# Designing a nanobody against a DUF1330 domain-containing protein

The target is a DUF1330 domain-containing protein from Acidimicrobiales bacterium, and the binder is a nanobody.

Target sequence: MSTHVLVRYEIIDESAYQRYLELAGPTLAPHGGSLVAKGTETHHFEGGDSLSNFALLEFPNPDAAKAWYASDSYAEAKNARNGAGMMTLSIVES

Starting binder sequence: QVQLQESGGGLVQAGGSLRLSCAASGSDSSIVWAGWYRQAPGKQREFVAISSSRSTEYAGSVKGRFTISRDNAKNTVYLQMNSLEPEDTAVYYCNVYIARRNYWGQGTQVTVSA

This is the structural model for those sequences.
């Protein structure tokens, strides 16, 4: 059984967000994580909120995802994310 | 469409204070989040402060000196800047998320003389 992290986000400062991605991307593999999908809302049939983009990450299990989020390397990326955008991250099971 | 009106900039001596305002008009929606960013000559734009329903965050270089606040009834965001230093000299831009879009102000110059 695999574990997913659903990331919802909106970019405020594109260059700062690119720096966050450069720091955050390499933090995934040491924890068995990878990006498996991403996208942007382009049309609204119903509803919606302030976070128009998503990324779906995959990890071997919930503990791996939690360890990744709490890691020192991801903490550095989180500091670079400050002011770059608004983001939510959650573990989802399927 | 949404329009942003920035004001409150100017020239001030080190140690002084300024209050920036940014008013959003042209929408019945409320501000979801808003923030302030700045760009000094020859430098990249940098984050200063952001306010949302969940949190308020500041850049480390301004924490304790600057305060962001909002008046939701007027769709207006403020930046109170105290204990200004020459290093705070920059063009300050507001960013407002309203009606499902980010909007950027035109910028207001803040100049802090020694």
């Amino acid at each position: 059984m695999s574990t997913h992290v659903l990331v919802r986000y909106e970019i405020i400062d594109e260059s700062a967000y690119q720096r966050y991605l450069e720091l955050a991307g390499p933090t995934l593999a040491p924890h068995g994580g990878s990006l498996v999908a991403k996208g942007t809302e382009t049309h609204h049939f119903e509803g919606g909120d302030s976070l128009s983009n998503f990324a779906l990450l995959e990890f071997p299990n919930p503990d791996a995802a939690k360890a990744w989020y709490a890691s020192d390397s991801y903490a550095e990326a989180k500091n670079a994310r400050n002011g770059a955008g608004m983001m939510t991250l959650s573990i989802v099971e399927s | 469409q949404v329009q942003l009106q920035e004001s409150g900039g100017g020239l001030v001596q080190a140690g002084g204070s300024l209050r920036l305002s940014c008013a959003a008009s042209g929408s019945d929606s409320s501000i979801v989040w808003a923030g302030w960013y700045r760009q000094a000559p020859g430098k990249q734009r940098e984050f200063v402060a952001i306010s949302s329903s969940r949190s308020t965050e500041y850049a480390g270089s301004v924490k304790g000196r600057f305060t962001i606040s909002r008046d939701n009834a007027k769709n207006t965001v403020y930046l109170q800047m105290n204990s200004l230093e020459p290093e705070d000299t920059a063009v300050y831009y507001c960013n407002v998320y309203i009606a499902r879009r980010n909007y950027w102000g035109q910028g207001t110059q803040v100049t802090v003389s020694a």

Residues are numbered sequentially along each chain as shown. The structures and binding changes described here are a computational model's predictions, not observations.

## 1. Edits at Trp33, Ser52, Arg54 and Asn102

If we introduce tyrosine in place of Trp33, methionine in place of Ser52, valine in place of Arg54 and histidine in place of Asn102, what we will see is, by prediction, looser binding. The starting design remains the parent.

In the parent, Trp33 in CDR1 packs on the target's Glu10, Ile12, Ser50, Leu51 and Met86. Asn102 in CDR3 uses its side chain to hydrogen-bond to the backbone of the target's Ile11. Ser52 and Arg54, both in CDR2, make only marginal contact. The model finds no reliable pose for the variant, so the new contacts are unknown. Losing some of tryptophan's broad surface may contribute, but four edits came together and none can be singled out.

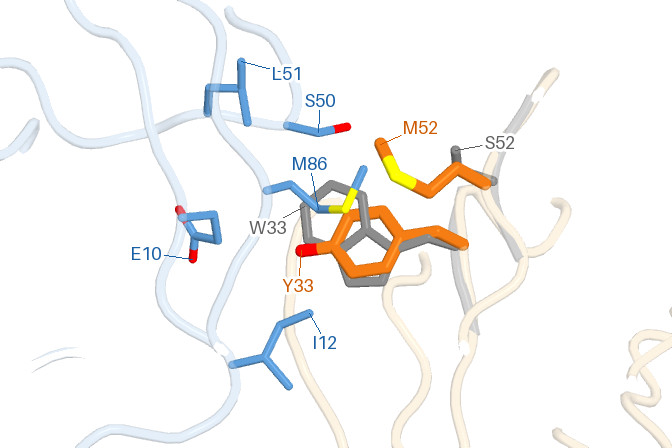
Tyrosine in place of Trp33 and methionine in place of Ser52, with the variant laid onto the earlier design's pose near the target's Glu10, Ile12, Ser50, Leu51 and Met86; the old side chains are gray, the new ones orange and the target's residues blue. Each close-up shows one of several predicted models, with close polar atoms joined by dashes; the text follows the consensus of the predictions, so the two can differ.

## 2. Edits at Ser52 and Arg100

Consider aspartate in place of Ser52 together with tyrosine in place of Arg100, a pair predicted to worsen binding. The parent stays as it was.

Arg100, in CDR3, packs on the target's His44 and hydrogen-bonds to it. Ser52 only grazes Met86. With both edits in place, the predicted pose becomes unreliable. Tyrosine lacks arginine's positive charge and long, flexible chain, so the His44 contact may suffer, though the pair doesn't show which edit matters more.

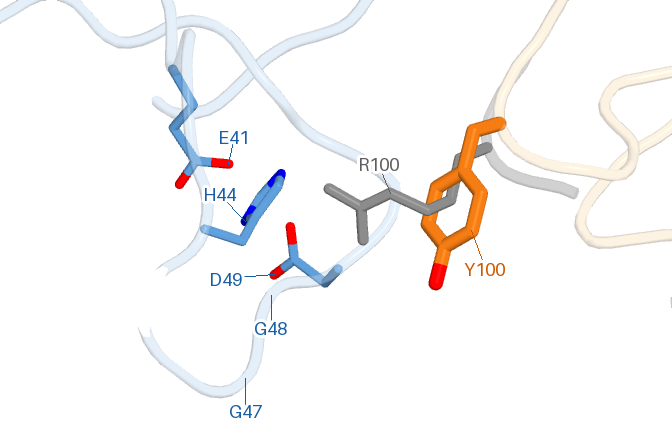
Tyrosine in place of Arg100, with the target's Glu41, His44, Gly47, Gly48 and Asp49.

## 3. Edits at Ile31, Trp33, Asn95 and Tyr97

Consider histidine in place of Ile31, leucine in place of Trp33, methionine in place of Asn95 and histidine in place of Tyr97. Relative to the running best, the predicted affinity of this binder for the target is raised. This variant becomes the parent.

The binder shifts on the target. His31, in CDR1, now packs on the target's Gly48, where Ile31 had no steady contact. Leu33 keeps Trp33's packing on Glu10, Ile12, Ser50 and Met86 but gives up Leu51. In CDR3, Met95 packs on Ile12 as Asn95 did, while His97 trades Tyr97's hydrogen bond to the backbone of Ser50 for one to Glu10.

The shift has costs: framework Tyr37 loses its contacts with Ile12 and Gly83, and Arg100 loses its hydrogen bond to His44. In return, the binder's Ile50 packs on Ile12 and Met86, and Ser52 on Met86. A plausible reason for the gain is the greasier contact around Ile12 and Met86, but the four edits can't be separated.

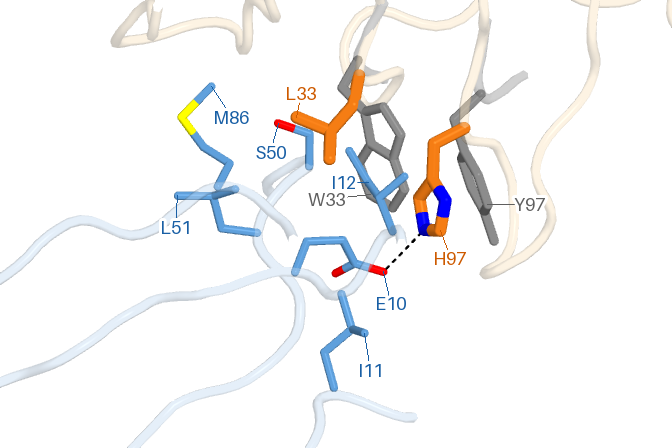
Leucine in place of Trp33 and histidine in place of Tyr97, with the old binder laid onto the new pose, near the target's Glu10, Ile11, Ile12, Ser50, Leu51 and Met86.

## 4. Edits at Met95 and Asn102

Judged against the running best, the variant with asparagine in place of Met95 and leucine in place of Asn102 has a predicted hold on the target that is far looser. It is set aside.

Both positions are in CDR3 and both face the target's Ile12. Met95 packs on it, while the side chain of Asn102 hydrogen-bonds to its backbone. The variant has no dependable pose. The swap puts a polar group where a greasy one packed and a greasy one where a polar one bonded, a likely double mismatch, although the two effects are not isolated.

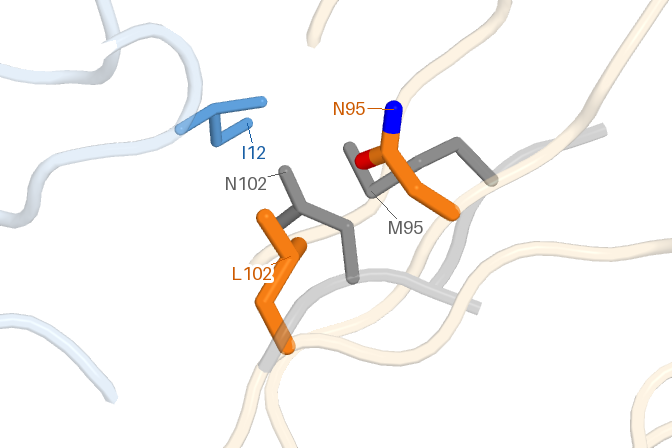
Asparagine in place of Met95 and leucine in place of Asn102, with the target's Ile12.

## 5. An edit at Glu57

If we introduce aspartate in place of Glu57, what we will see is steady binding, according to the model. The parent is kept.

Glu57, in CDR2, hydrogen-bonds to the target's Asn82 and packs on Met86. Asp57 keeps the hydrogen bond but loses the packing, as might be expected of a shorter side chain with the same charge. The small loss of contact doesn't translate into a clear predicted change.

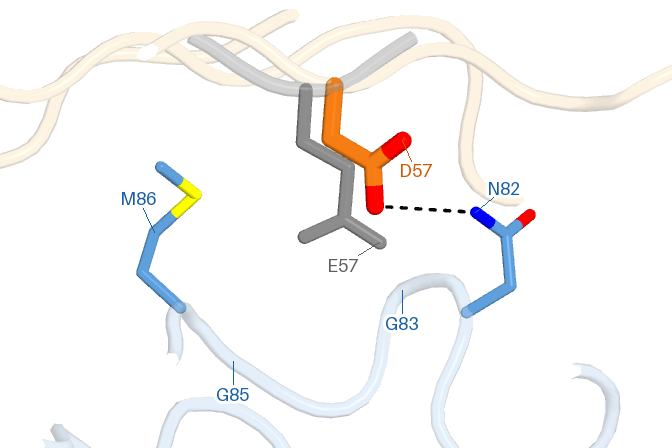
Aspartate in place of Glu57, with the target's Asn82, Gly83, Gly85 and Met86.

## 6. An edit at Asn102

Consider tryptophan in place of Asn102, which is predicted to worsen binding greatly. The parent is unchanged.

This is a single edit, so the effect belongs to position 102. Asn102's side chain hydrogen-bonds to the backbone of the target's Ile12, and with tryptophan there the model no longer settles on a trustworthy pose. Tryptophan is much bulkier and mostly nonpolar, so it is probably a poor stand-in for a small polar side chain here.

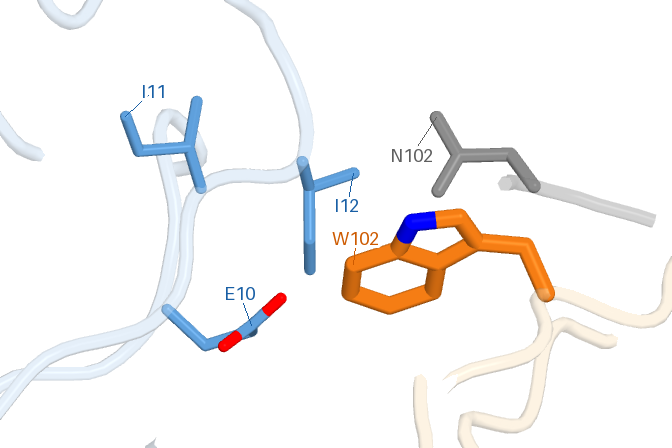
Tryptophan in place of Asn102, with the target's Glu10, Ile11 and Ile12.

## 7. An edit at Val32

Consider asparagine in place of Val32. Relative to the running best, the predicted affinity of this binder for the target is neither raised nor lowered. The parent carries on.

Val32, in CDR1, makes only slight contact with the target's Ser50, and Asn32 does the same. With so little contact at stake, exchanging a greasy side chain for a polar one likely has little to act on.

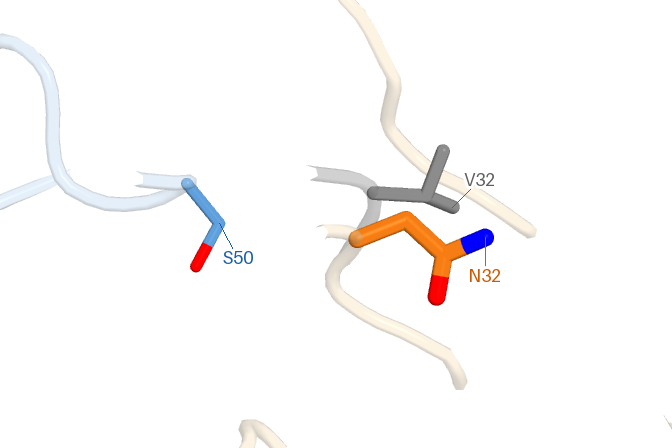
Asparagine in place of Val32, with the target's Ser50.

## 8. Edits at His31, Leu33, Ser55 and Tyr58

Judged against the running best, the variant with threonine in place of His31, glycine in place of Leu33, lysine in place of Ser55 and phenylalanine in place of Tyr58 is predicted to have a far looser hold on the target. The parent stands.

His31 packs on the target's Gly48, and Leu33 on Glu10, Ile12, Ser50 and Met86. Ser55 and Tyr58, in CDR2, touch the target only lightly. No confident arrangement emerges for the variant. Glycine has no side chain to replace leucine's packing, which is a likely contributor, but the other three edits may matter too.

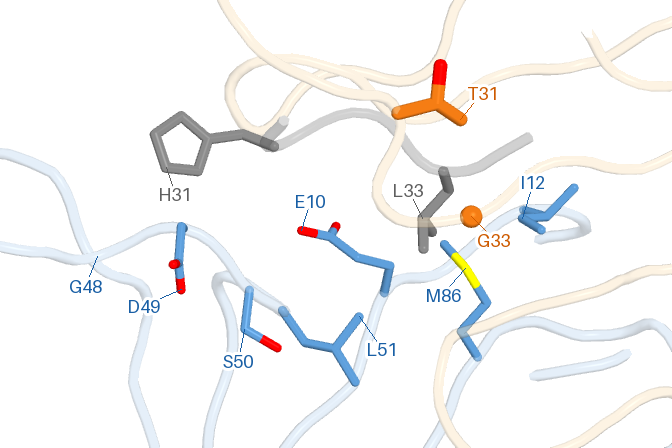
Threonine in place of His31 and glycine in place of Leu33, with the target's Glu10, Ile12, Gly48, Asp49, Ser50, Leu51 and Met86.

## 9. Edits at Val32, Leu33, Ser52 and Ser55

If we introduce tyrosine in place of Val32, phenylalanine in place of Leu33, threonine in place of Ser52 and glycine in place of Ser55, what we will see is much looser binding, or so the model expects. The parent remains in place.

Leu33 and Ser52 both pack on the target's Met86, and Leu33 also reaches Glu10, Ile12 and Ser50. The variant's pose can't be trusted, so what replaces those contacts is unknown. Two of the edits bring in larger aromatic rings, which may crowd the CDR1 side of the interface, but the result belongs to the whole set.

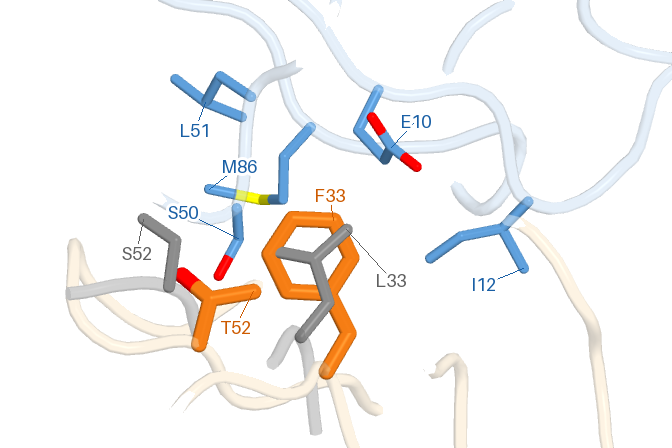
Phenylalanine in place of Leu33 and threonine in place of Ser52, with the target's Glu10, Ile12, Ser50, Leu51 and Met86.

## 10. An edit at Ser52

Consider aspartate in place of Ser52, which is predicted to improve binding. The variant is the new parent.

Ser52 packs on the target's Met86. Asp52 instead packs on Ser50 and hydrogen-bonds to it, while the binder's neighboring Ser55 takes up packing on Met86. The gain probably reflects a polar partner for a polar serine. The same edit was part of a losing pair in trial 2, but there it came with a change at Arg100 and in an earlier pose.

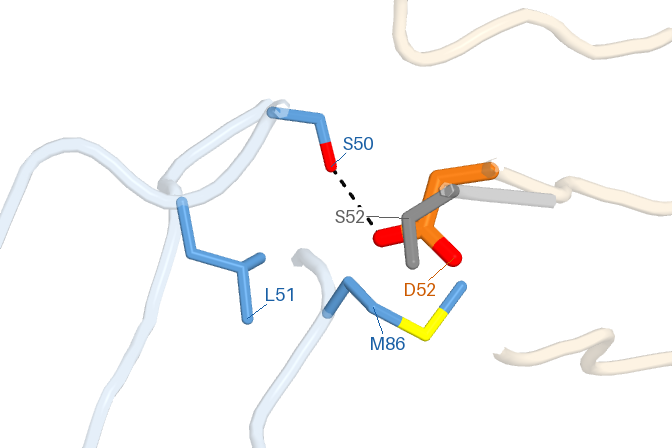
Aspartate in place of Ser52, with the target's Ser50, Leu51 and Met86.

## 11. Edits at Ile50 and Asp52

Consider threonine in place of Ile50 and threonine in place of Asp52. Relative to the running best, the predicted affinity of this binder for the target is lowered sharply. The parent is retained.

Ile50, in CDR2, packs on the target's Ile12, Gly85 and Met86, and Asp52 holds Ser50. The model offers no firm pose once both are threonine. Threonine is less greasy than isoleucine and lacks aspartate's charge, so either contact could be weakened; the pair leaves their shares unresolved.

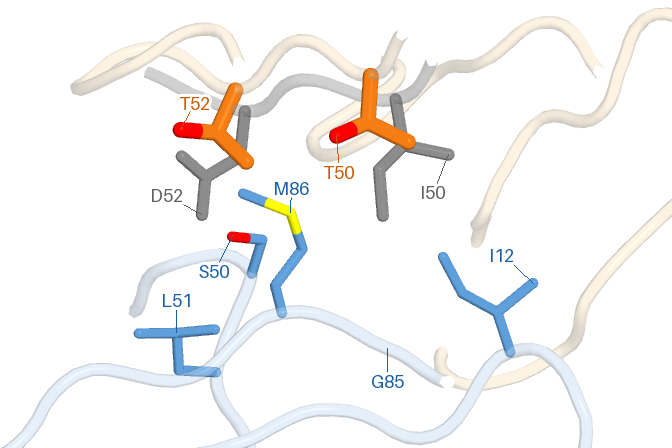
Threonine in place of Ile50 and of Asp52, with the target's Ile12, Ser50, Leu51, Gly85 and Met86.

## 12. An edit at Asn102

Judged against the running best, the variant with isoleucine in place of Asn102 is predicted to hold the target far less firmly. The parent stays.

Here the pose is clear enough to read. Ile102 packs on the target's Ile12, and His97 gains packing there too, but the hydrogen bond to Ile12's backbone is gone and Asp52 no longer packs on Ser50. The added greasy contact apparently doesn't repay the lost hydrogen bond.

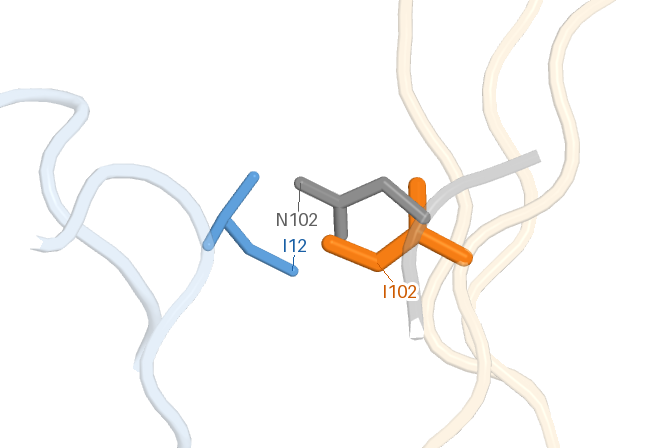
Isoleucine in place of Asn102, with the target's Ile12.

## 13. Edits at Leu33, Ile50, Ser55 and His97

If we introduce tyrosine in place of Leu33, valine in place of Ile50, asparagine in place of Ser55 and isoleucine in place of His97, what we will see is far looser binding, in the model's estimate. The parent is not replaced.

Leu33, Ile50 and Ser55 all pack on the target's Met86, while His97 packs on Glu10 and hydrogen-bonds to it. The variant yields no reliable pose. Isoleucine can't make a side-chain hydrogen bond to Glu10, a plausible part of the loss, but three other contacts change at once.

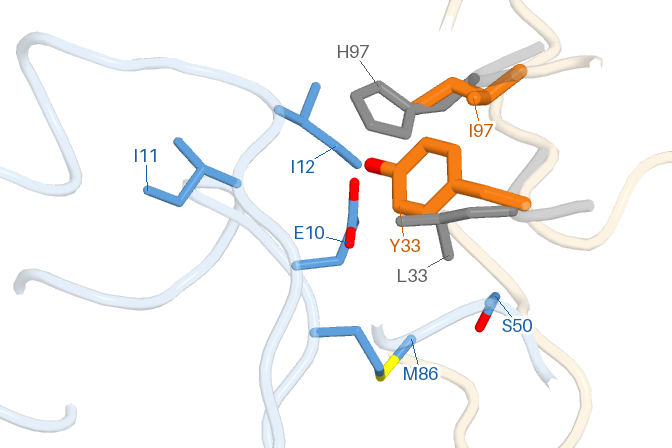
Tyrosine in place of Leu33 and isoleucine in place of His97, with the variant laid onto the earlier design's pose, near the target's Glu10, Ile11, Ile12, Ser50 and Met86.

## 14. Edits at Ser55 and Thr56

Consider leucine in place of Ser55 and methionine in place of Thr56, a pair predicted to improve binding. This variant takes over as the parent.

Ser55 packs only on the target's Met86, whereas Leu55 packs on Leu51, Met86 and Thr88. Position 56 makes marginal contact with Met86 before and after. Elsewhere, Glu57 gains packing on Met86 and His97 on Ile12. Leucine's larger greasy surface probably suits this patch, though the pair was never split.

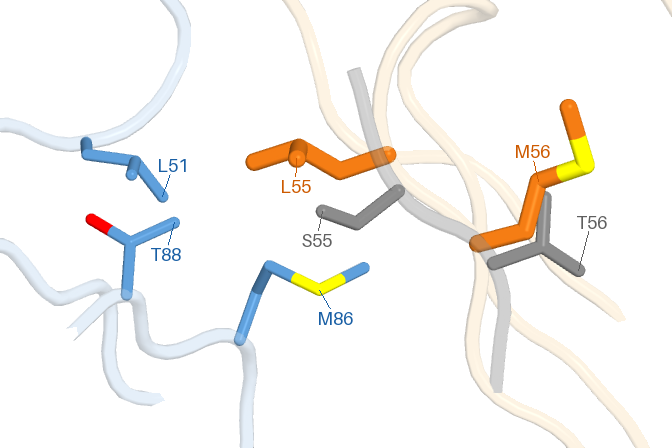
Leucine in place of Ser55 and methionine in place of Thr56, with the target's Leu51, Met86 and Thr88.

## 15. Edits at Ser51 and Ser53

Consider asparagine in place of Ser51 and aspartate in place of Ser53. Relative to the running best, the predicted affinity of this binder for the target is neither raised nor lowered. The parent continues.

Both residues are in CDR2. Position 51 makes slight contact with the target's Met86 under either side chain, and position 53 has no steady contact either way. The interface is barely altered, which fits the flat prediction.

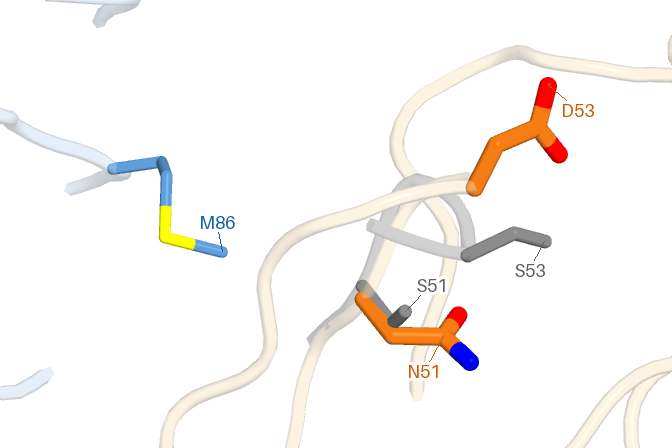
Asparagine in place of Ser51 and aspartate in place of Ser53, with the target's Met86.

## 16. An edit at Ser29

Judged against the running best, the variant with phenylalanine in place of Ser29 is predicted to hold the target neither more firmly nor more loosely. The parent is unchanged.

Ser29, in CDR1, has no steady contact with the target, and neither does Phe29. Even a large aromatic ring probably does little when it doesn't reach the other surface.

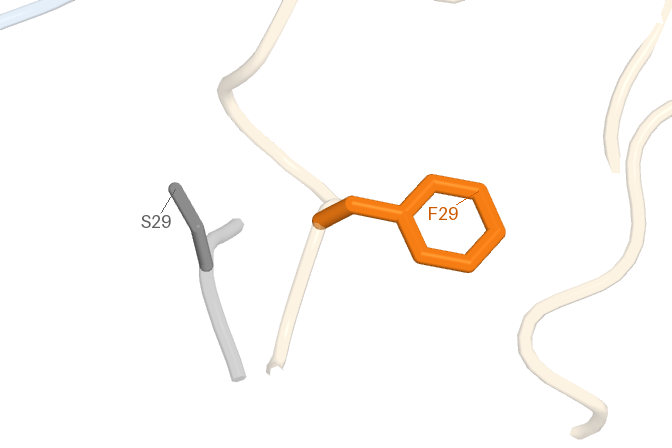
Phenylalanine in place of Ser29, with no target residue close enough to be drawn.

## The overall best

The best design is the variant from trial 14, with leucine at 55 and methionine at 56 added to the earlier gains. It is predicted to bind far better than the starting design, and its modelled interface carries moderate confidence.

Final binder sequence: QVQLQESGGGLVQAGGSLRLSCAASGSDSSHVLAGWYRQAPGKQREFVAISDSRLMEYAGSVKGRFTISRDNAKNTVYLQMNSLEPEDTAVYYCMVHIARRNYWGQGTQVTVSA

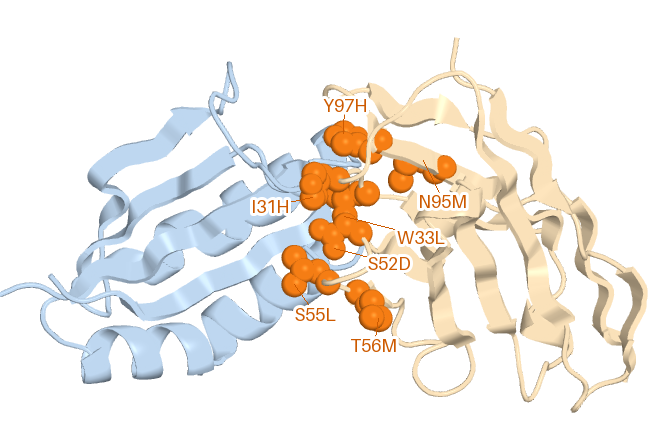
The whole final complex, with the target in pale blue, the binder in pale orange and the side chains that differ from the start as orange spheres.

## What this target wants from a binder

The predictions favor a greasy core around the target's Ile12 and Met86, ringed by well-placed polar contacts. Leu33, Ile50, Leu55 and Met95 supply the core. At 33, leucine is the best choice seen; glycine, phenylalanine and tyrosine appear only in losing groups, so their individual costs are unknown. Keeping isoleucine at 50 and methionine at 95 is likewise sensible but not proven by single edits.

The clearest lesson is at 102. Asparagine's side chain bonds to the backbone of Ile12, and tryptophan and isoleucine, each tried alone, are both predicted to be much worse. Greasy replacements are best avoided there.

Position 52 favors aspartate, which meets the target's Ser50, at least in the shifted pose. His97 pairs with Glu10, so a side chain able to hydrogen-bond looks preferable. At 57, an acidic residue reaches Asn82, and either glutamate or aspartate seems acceptable.

Edits at 29, 32, 51 and 53 that leave the contacts as they were are predicted to change little. Effort is better spent where side chains meet the target, and on testing grouped edits one at a time.